How does a small helical protein cover a greasy surface that is bordered by charges and exposed backbone? This site on a RiboL-PSP-HEPN domain-containing protein from Pseudomonadota poses that problem: its helices present mostly hydrophobic side chains, while the neighbouring loops carry several acidic ones.

Target sequence: MTTEHVSPKQIKSFRRFFEKLLHGKDFTLIILRCHLLLEEQIRAIVDERLVNPTSLSEACLECHQWICLAEALCPADVEPILWKSAKKLNKLRNDIAHKLDPQGLNERVADFVNGFPSGIEDPNDSLQERFEKSLLSLFILMTALTEKDIIELL

Starting minibinder, 89 residues: RSRFLRRLLHRLLNRLIASSGDEEDKEVFEELLEIVENSSDKDEFLKDYRELYDEYFSSGEISEDVEFIVFFIKFLAVKFFIIMAQERQ

Predicted starting complex, target first:
């Protein structure tokens, strides 16, 4: 048992997300999967910056609180749109759970994409394709905030 | 704004170069760093990136982990050039 070697959990979550995103066919399923992976990445950002990260496990923080904490612990010149976009994704997941406006889900997804464009959109991309690319861009930036995990892949 | 991503790209690529035990992996990251530093916009970067990708990854000799890292850097660089272009306007 190798309890002292810390596997780069964040990068493995990102690899799983990337693989599932490429195979995702269901719009709602993509949002639910991405939210789980977002929370994992946000927790990793926080854990890297705390002296005693295990002390937070008992706090039972919600995803919104984790995002706020990650923002507070990161350098101020990290782009604010990163944190705003993470909060929007968390809200999208909550909207699905409440089923408050299924007709408006496309509008809320479009709002997310327009606020955080991937930069690699093709003119013929569907809204789902644009969403997947924006999600990928979000996770790449989140993973970049835990860069030691990227190096450990070598 | 673009200052953060520029610092991140430069730091990450230099760490990848220093950490590579395989000479071919090291060459990939060195060339990628050169492309990031020398490109003036997204389109120029993507053109040079495509040539690098075709050179090193068409044969299947490069590991999946290195290919993933290179893909990861490509997306960071694209975001950097988009932000840089926006600041010029």
């Amino acid at each position: 048992m190798t309890t002292e070697h810390v596997s780069p959990k964040q990068i493995k979550s990102f690899r799983r997300f990337f693989e599932k995103l490429l195979h995702g066919k269901d719009f709602t399923l993509i949002i639910l999967r991405c939210h789980l992976l977002l929370e994992e990445q946000i927790r990793a950002i926080v854990d890297e910056r705390l002296v005693n990260p295990t002390s937070l496990s008992e706090a039972c923080l919600e995803c919104h609180q984790w995002i706020c904490l990650a923002e507070a612990l990161c350098p101020a010149d990290v782009e604010p749109i990163l944190w705003k976009s993470a909060k929007k994704l968390n809200k999208l997941r909550n909207d699905i759970a409440h089923k408050l406006d299924p007709q408006g889900l496309n509008e809320r997804v479009a709002d997310f994409v327009n606020g955080f464009p991937s930069g690699i959109e093709d003119p013929n991309d569907s809204l789902q394709e644009r969403f997947e690319k924006s999600l990928l861009s979000l996770f790449i930036l989140m993973t970049a905030l835990t860069e030691k995990d990227i190096i450990e892949l070598l | 704004r673009s200052r953060f991503l520029r610092r991140l790209l430069h730091r990450l690529l230099n760490r990848l170069i220093a950490s590579s035990g395989d000479e071919e992996d090291k060459e990939v990251f060195e060339e990628l760093l050169e492309i990031v530093e020398n490109s003036s916009d997204k389109d120029e970067f993507l053109k040079d990136y495509r040539e690098l990708y075709d050179e090193y990854f068409s044969s299947g000799e490069i590991s999946e982990d290195v290919e993933f890292i290179v893909f990861f850097i490509k997306f960071l660089a694209v975001k950097f050039f988009i932000i840089m272009a926006q600041e010029r306007q």

All structures and binding outcomes here are computational predictions, not measurements. Each step edits the template, the best binder so far, and is compared with it.

## Step 1: Positions 12, 19 and 59

The edits are p.Leu12Lys/p.Ser19Asn/p.Ser59Asp. In binder helix 1, Leu12 rests against target Ile150 and Ile151, and Ser19 grazes target Ile151 and Leu154. Binder Ser59, in a loop, has no lasting target contact.

The combination is expected to enhance affinity and becomes the template. The new lysine only brushes the target, the other two new residues make no stable contact, and binder Arg15 loses its salt bridge to target Glu147. Binder Phe75 gains contact with target Ser137, but the contacts do not readily explain the improvement.

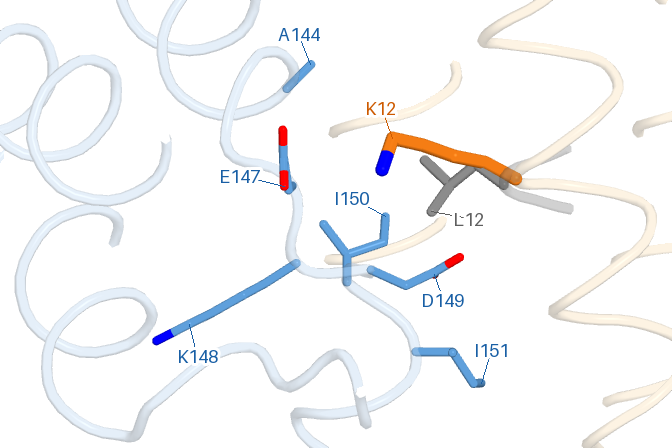
The p.Leu12Lys edit, with the old side chain in gray, the new one in orange, and target residues including Ala144, Ile150 and Ile151 in blue. Only one of the repeated predictions is pictured each time, with dashes for its possible hydrogen bonds; some don't hold up in repeat predictions, and the text doesn't count them.

## Step 2: Positions 12, 42 and 82

Next comes p.Lys12Arg/p.Lys42Arg/p.Ile82Leu. Binder Lys12 skims target Ala144, Lys148 and Ile150. Binder Lys42 (helix 3) and Ile82 (helix 4) both lie against target Gly119, with the lysine hydrogen bonding to its backbone.

Predicted affinity is essentially unchanged, so the template stays. Binder Arg12 adds a hydrogen bond to the backbone of target Ala144, binder Arg42 preserves the lysine's contacts, and the leucine sits more loosely. Small gains and losses may cancel.

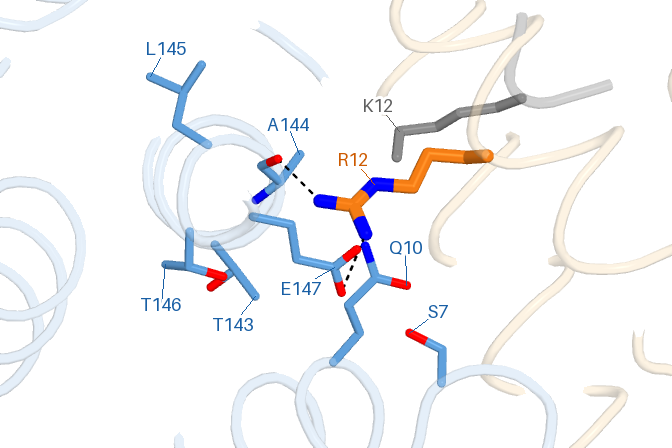
The p.Lys12Arg edit beside target Thr143 through Glu147.

## Step 3: Position 68

In p.Phe68Leu, the residue replaced is a helix 4 phenylalanine lying against target Arg15.

This is expected to reduce affinity and is dropped. The leucine contacts target Leu154 instead. A broad aromatic ring probably covers this part of the site better than a smaller, branched side chain.

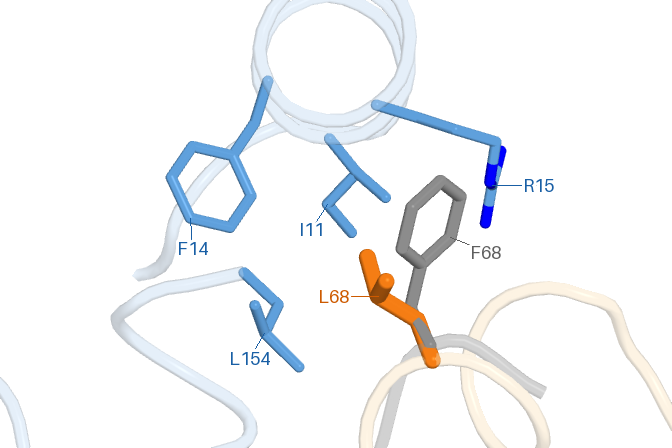
The p.Phe68Leu edit with target Ile11, Phe14, Arg15 and Leu154.

## Step 4: Positions 9, 33 and 79

Consider p.Leu9Ala/p.Leu33Lys/p.Lys79Phe. The leucines, in helices 1 and 2, have no persistent target contact. Binder Lys79, in helix 4, touches target Phe116 and Leu141 and hydrogen bonds to the backbone of target Pro117.

The set is expected to reduce affinity greatly and is discarded. No reliable bound arrangement emerges. The leucines may support the binder's own fold, but this step cannot separate the three edits.

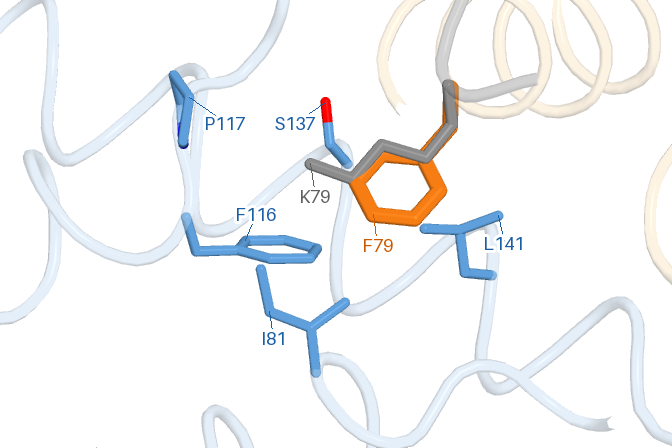
The p.Lys79Phe edit near target Phe116, Pro117 and Leu141.

## Step 5: Position 79

Now p.Lys79Phe is made alone, replacing the same lysine beside target Phe116, Pro117 and Leu141.

It is expected to enhance affinity and joins the template. The ring contacts target Glu79, Ile81, Leu82, Phe116 and Leu141, while binder Glu64 gains a salt bridge to target Lys12. Filling this largely hydrophobic pocket apparently outweighs the lost hydrogen bond. The previous loss therefore likely involves one or both leucine edits.

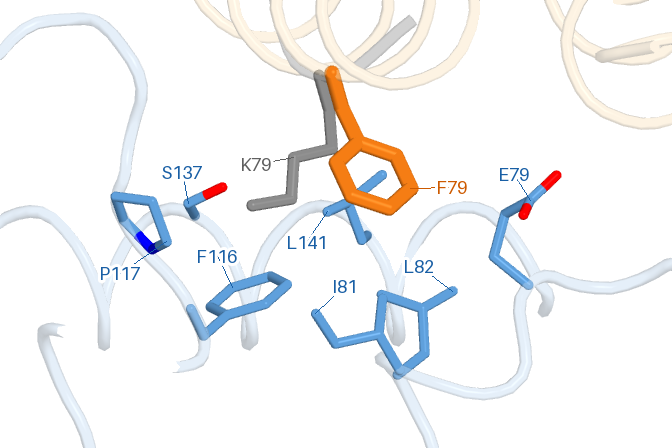
The p.Lys79Phe edit among target Glu79, Ile81, Leu82, Phe116 and Leu141.

## Step 6: Positions 11, 42 and 67

This step applies p.Arg11Met/p.Lys42Leu/p.Glu67Ile. Binder Arg11 and Glu67 lightly touch target Glu147 and Arg15, respectively, and binder Lys42 bonds to the backbone of target Gly119.

A sharp reduction in affinity is expected, and the template is unchanged. The complex cannot be modelled with confidence. Replacing three charged residues with hydrophobic ones may sacrifice useful polar interactions.

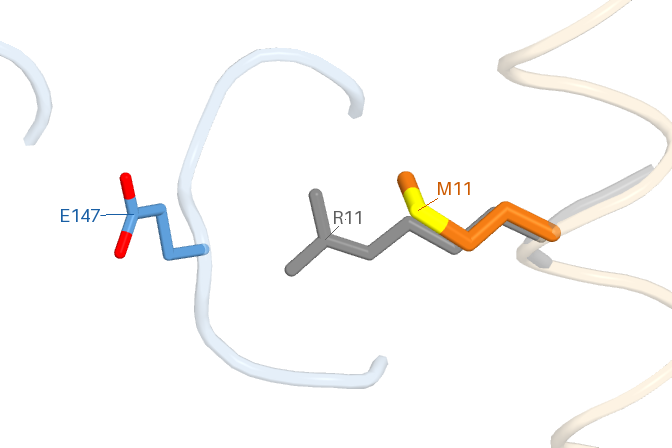
The p.Arg11Met edit near target Glu147, with the variant laid onto the earlier design's pose.

## Step 7: Position 78

The edit p.Val78Ser changes a helix 4 valine that sits against target Gly119 and Ile120.

It is expected to reduce affinity strongly and is not kept. The serine retains only the glycine contact, the binder shifts, and binder Lys42 loses its hydrogen bond. A small hydroxyl side chain is probably a poor partner for the target's isoleucine.

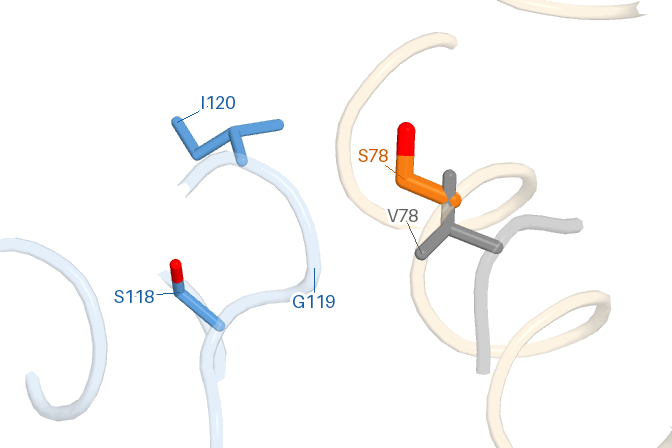
The p.Val78Ser edit with target Ser118, Gly119 and Ile120.

## Step 8: Position 42

With p.Lys42Thr, the lysine that touches and hydrogen bonds to target Gly119 is changed alone.

Threonine is expected to reduce affinity, so lysine stays. The new residue merely grazes the glycine, without the bond. Reach seems to matter, since the long arginine of step 2 keeps that bond.

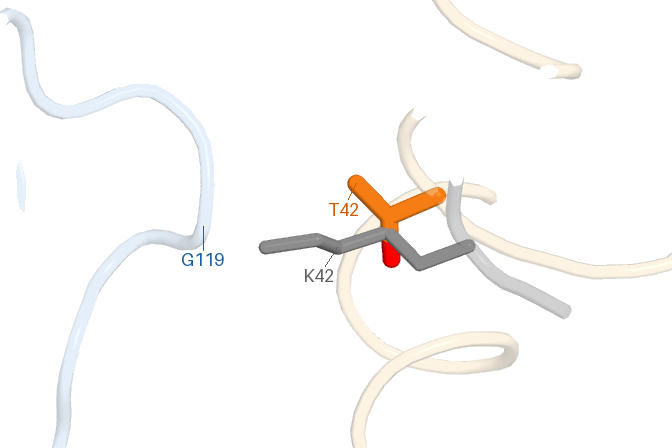
The p.Lys42Thr edit beside target Gly119.

## Step 9: Positions 72, 75 and 78

Helix 4 receives p.Phe72Asn/p.Phe75His/p.Val78Asn. The first phenylalanine covers target Ile140, Thr143, Ala144 and Ile150, and the second covers target Ile120, Leu136, Ser137 and Ile140. The valine meets target Gly119 and Ile120.

Together the edits are expected to reduce affinity severely, and none is retained. No convincing complex is predicted, plausibly because polar groups pay to shed water and find few bonding partners on this hydrophobic surface.

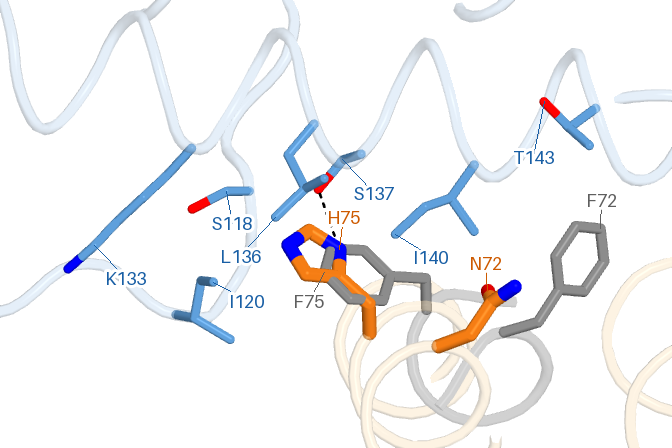
The p.Phe72Asn/p.Phe75His edits with target Ile120, Leu136, Ile140 and Thr143.

## Step 10: Position 82

The edit p.Ile82Ser replaces an isoleucine that now only skims target Pro117, Ser118 and Gly119.

Expected affinity is much reduced, and the template stands. The serine brushes just the glycine, the binder moves, and binder Phe71 leaves target Leu136. Hydrophobic bulk may help seat the helix, consistent with leucine being tolerated in step 2.

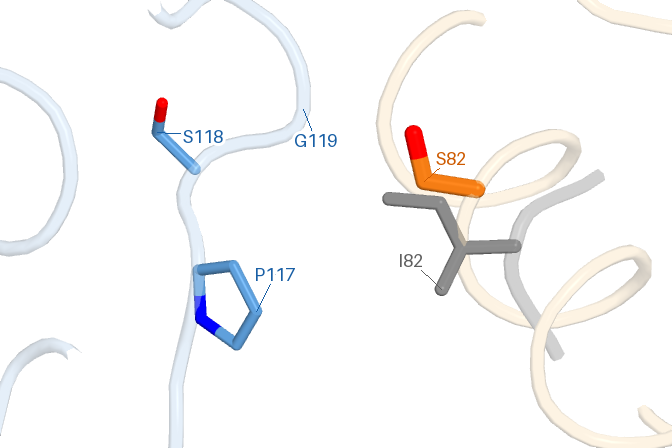
The p.Ile82Ser edit with target Pro117, Ser118 and Gly119.

## Step 11: Position 2

At the start of helix 1, p.Ser2Leu replaces a serine in glancing contact with target Glu79.

The edit is expected to reduce affinity greatly and is set aside. The leucine makes no lasting target contact, and binder Glu64 loses its salt bridge. These changes hardly explain so large an effect, though serine may help initiate the helix.

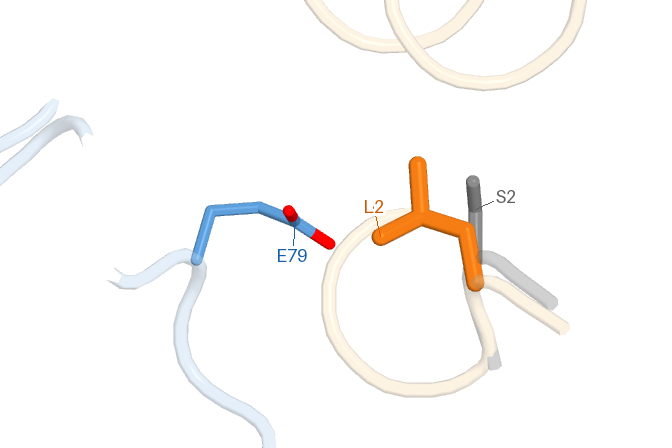
The p.Ser2Leu edit near target Glu79.

## Step 12: Positions 19, 67 and 76

Here the edits are p.Asn19His/p.Glu67Tyr/p.Leu76Pro. The asparagine grazes target Asp149, and the glutamate grazes target Arg15. The leucine, in helix 4, rests on target Ile140, Leu141 and Ala144.

A large reduction in affinity is expected, so all three are dropped. No dependable binding mode is found. Proline is the natural suspect because it interrupts helical hydrogen bonding, but it is not tested alone.

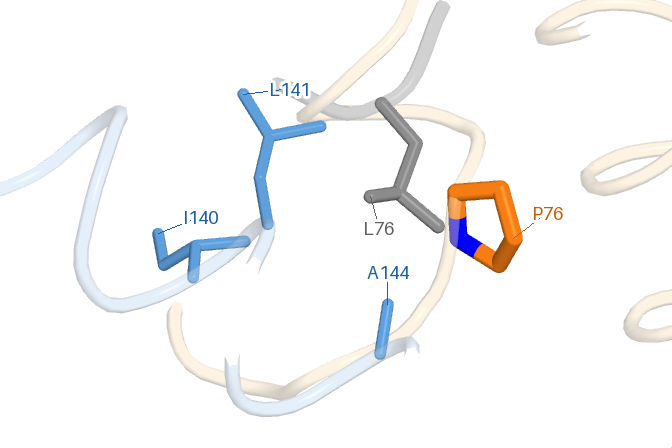
The p.Leu76Pro edit with target Ile140, Leu141 and Ala144, the variant laid onto the earlier design's pose.

## Step 13: Position 5

In p.Leu5Asn, the outgoing helix 1 leucine leans on target Glu79.

Asparagine is expected to reduce affinity sharply and is rejected. The binder's placement becomes uncertain. Being polar and a poorer helix former, asparagine may unsettle helix 1.

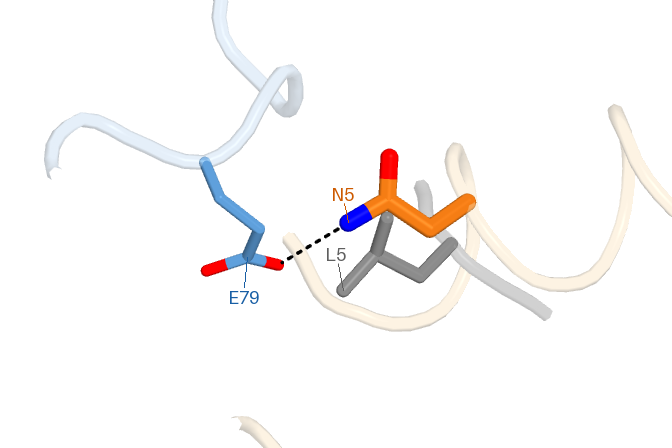
The p.Leu5Asn edit beside target Glu79.

## Step 14: Position 1

The edit p.Arg1Ser changes the binder's first residue, which has no stable target contact.

This is expected to enhance affinity and enters the template. The serine forms a backbone-to-backbone hydrogen bond with target Asp77, and its backbone also bonds to target Glu79. A small side chain may let the terminus approach this loop. Binder Leu5 loses its packing on target Glu79, and binder Glu64 its salt bridge, suggesting that neither contact is essential.

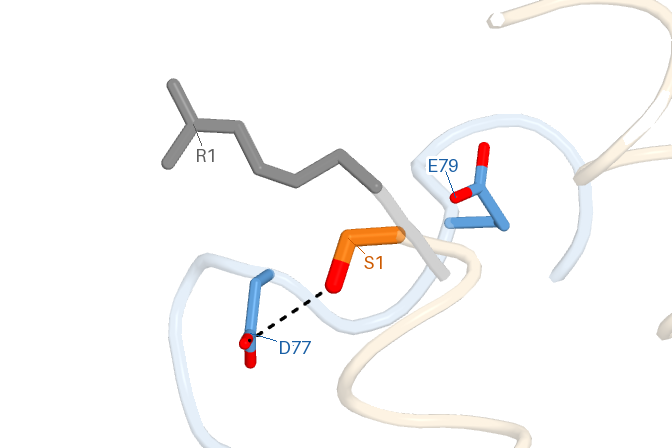
The p.Arg1Ser edit with target Asp77 and Glu79, the old binder laid onto the new pose.

## Step 15: Position 64

In helix 4, p.Glu64Phe replaces a glutamate that lightly touches target Pro8 and Ile11.

It is expected to reduce affinity greatly and is not adopted. The ring finds no steady partner, the binder shifts, and helix 1 loses contacts with target Ala144 and Glu147. This edge position may suit a polar residue, though local contacts do not explain the shift.

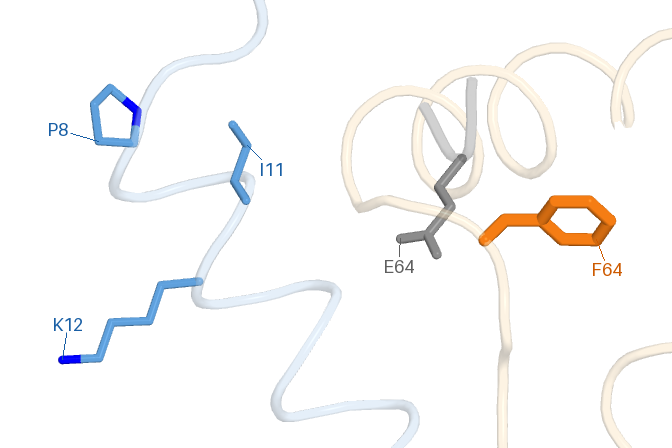
The p.Glu64Phe edit with target Pro8, Ile11 and Lys12.

## What the target wants

The best design is the template from step 14, carrying p.Arg1Ser/p.Leu12Lys/p.Ser19Asn/p.Ser59Asp/p.Lys79Phe. Together these edits are expected to enhance affinity greatly over the start, and the interface is confidently modelled.

Final sequence: SSRFLRRLLHRKLNRLIANSGDEEDKEVFEELLEIVENSSDKDEFLKDYRELYDEYFSDGEISEDVEFIVFFIKFLAVFFFIIMAQERQ

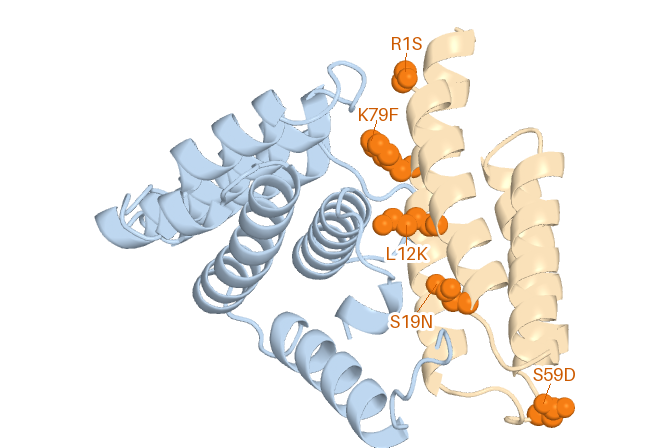
The final complex, with the target in pale blue, the binder in pale orange and side chains that differ from the start as orange spheres.

The predictions favor a hydrophobic face on binder helix 4, with aromatic rings at 68, 72, 75 and 79 and aliphatic side chains at 76, 78 and 82. Single edits support 68, 78, 79 and 82, while the others rest on contacts and combined edits.

Around that face, they favor polar groups that reach the target's loops. Binder Ser1 meets target Asp77 and Glu79, and a long donor at binder position 42 reaches target Gly119. In the final model, binder Lys12 bonds to the backbone of target Ala144, Thr146 and Lys148, and binder Arg11 and Arg15 pair with target Glu147.

They also favor keeping binder Ser2, Leu5 and Glu64 despite their sparse contacts. They disfavor small polar residues on the hydrophobic face and, less certainly, proline within helix 4 or removal of leucines that may support the fold.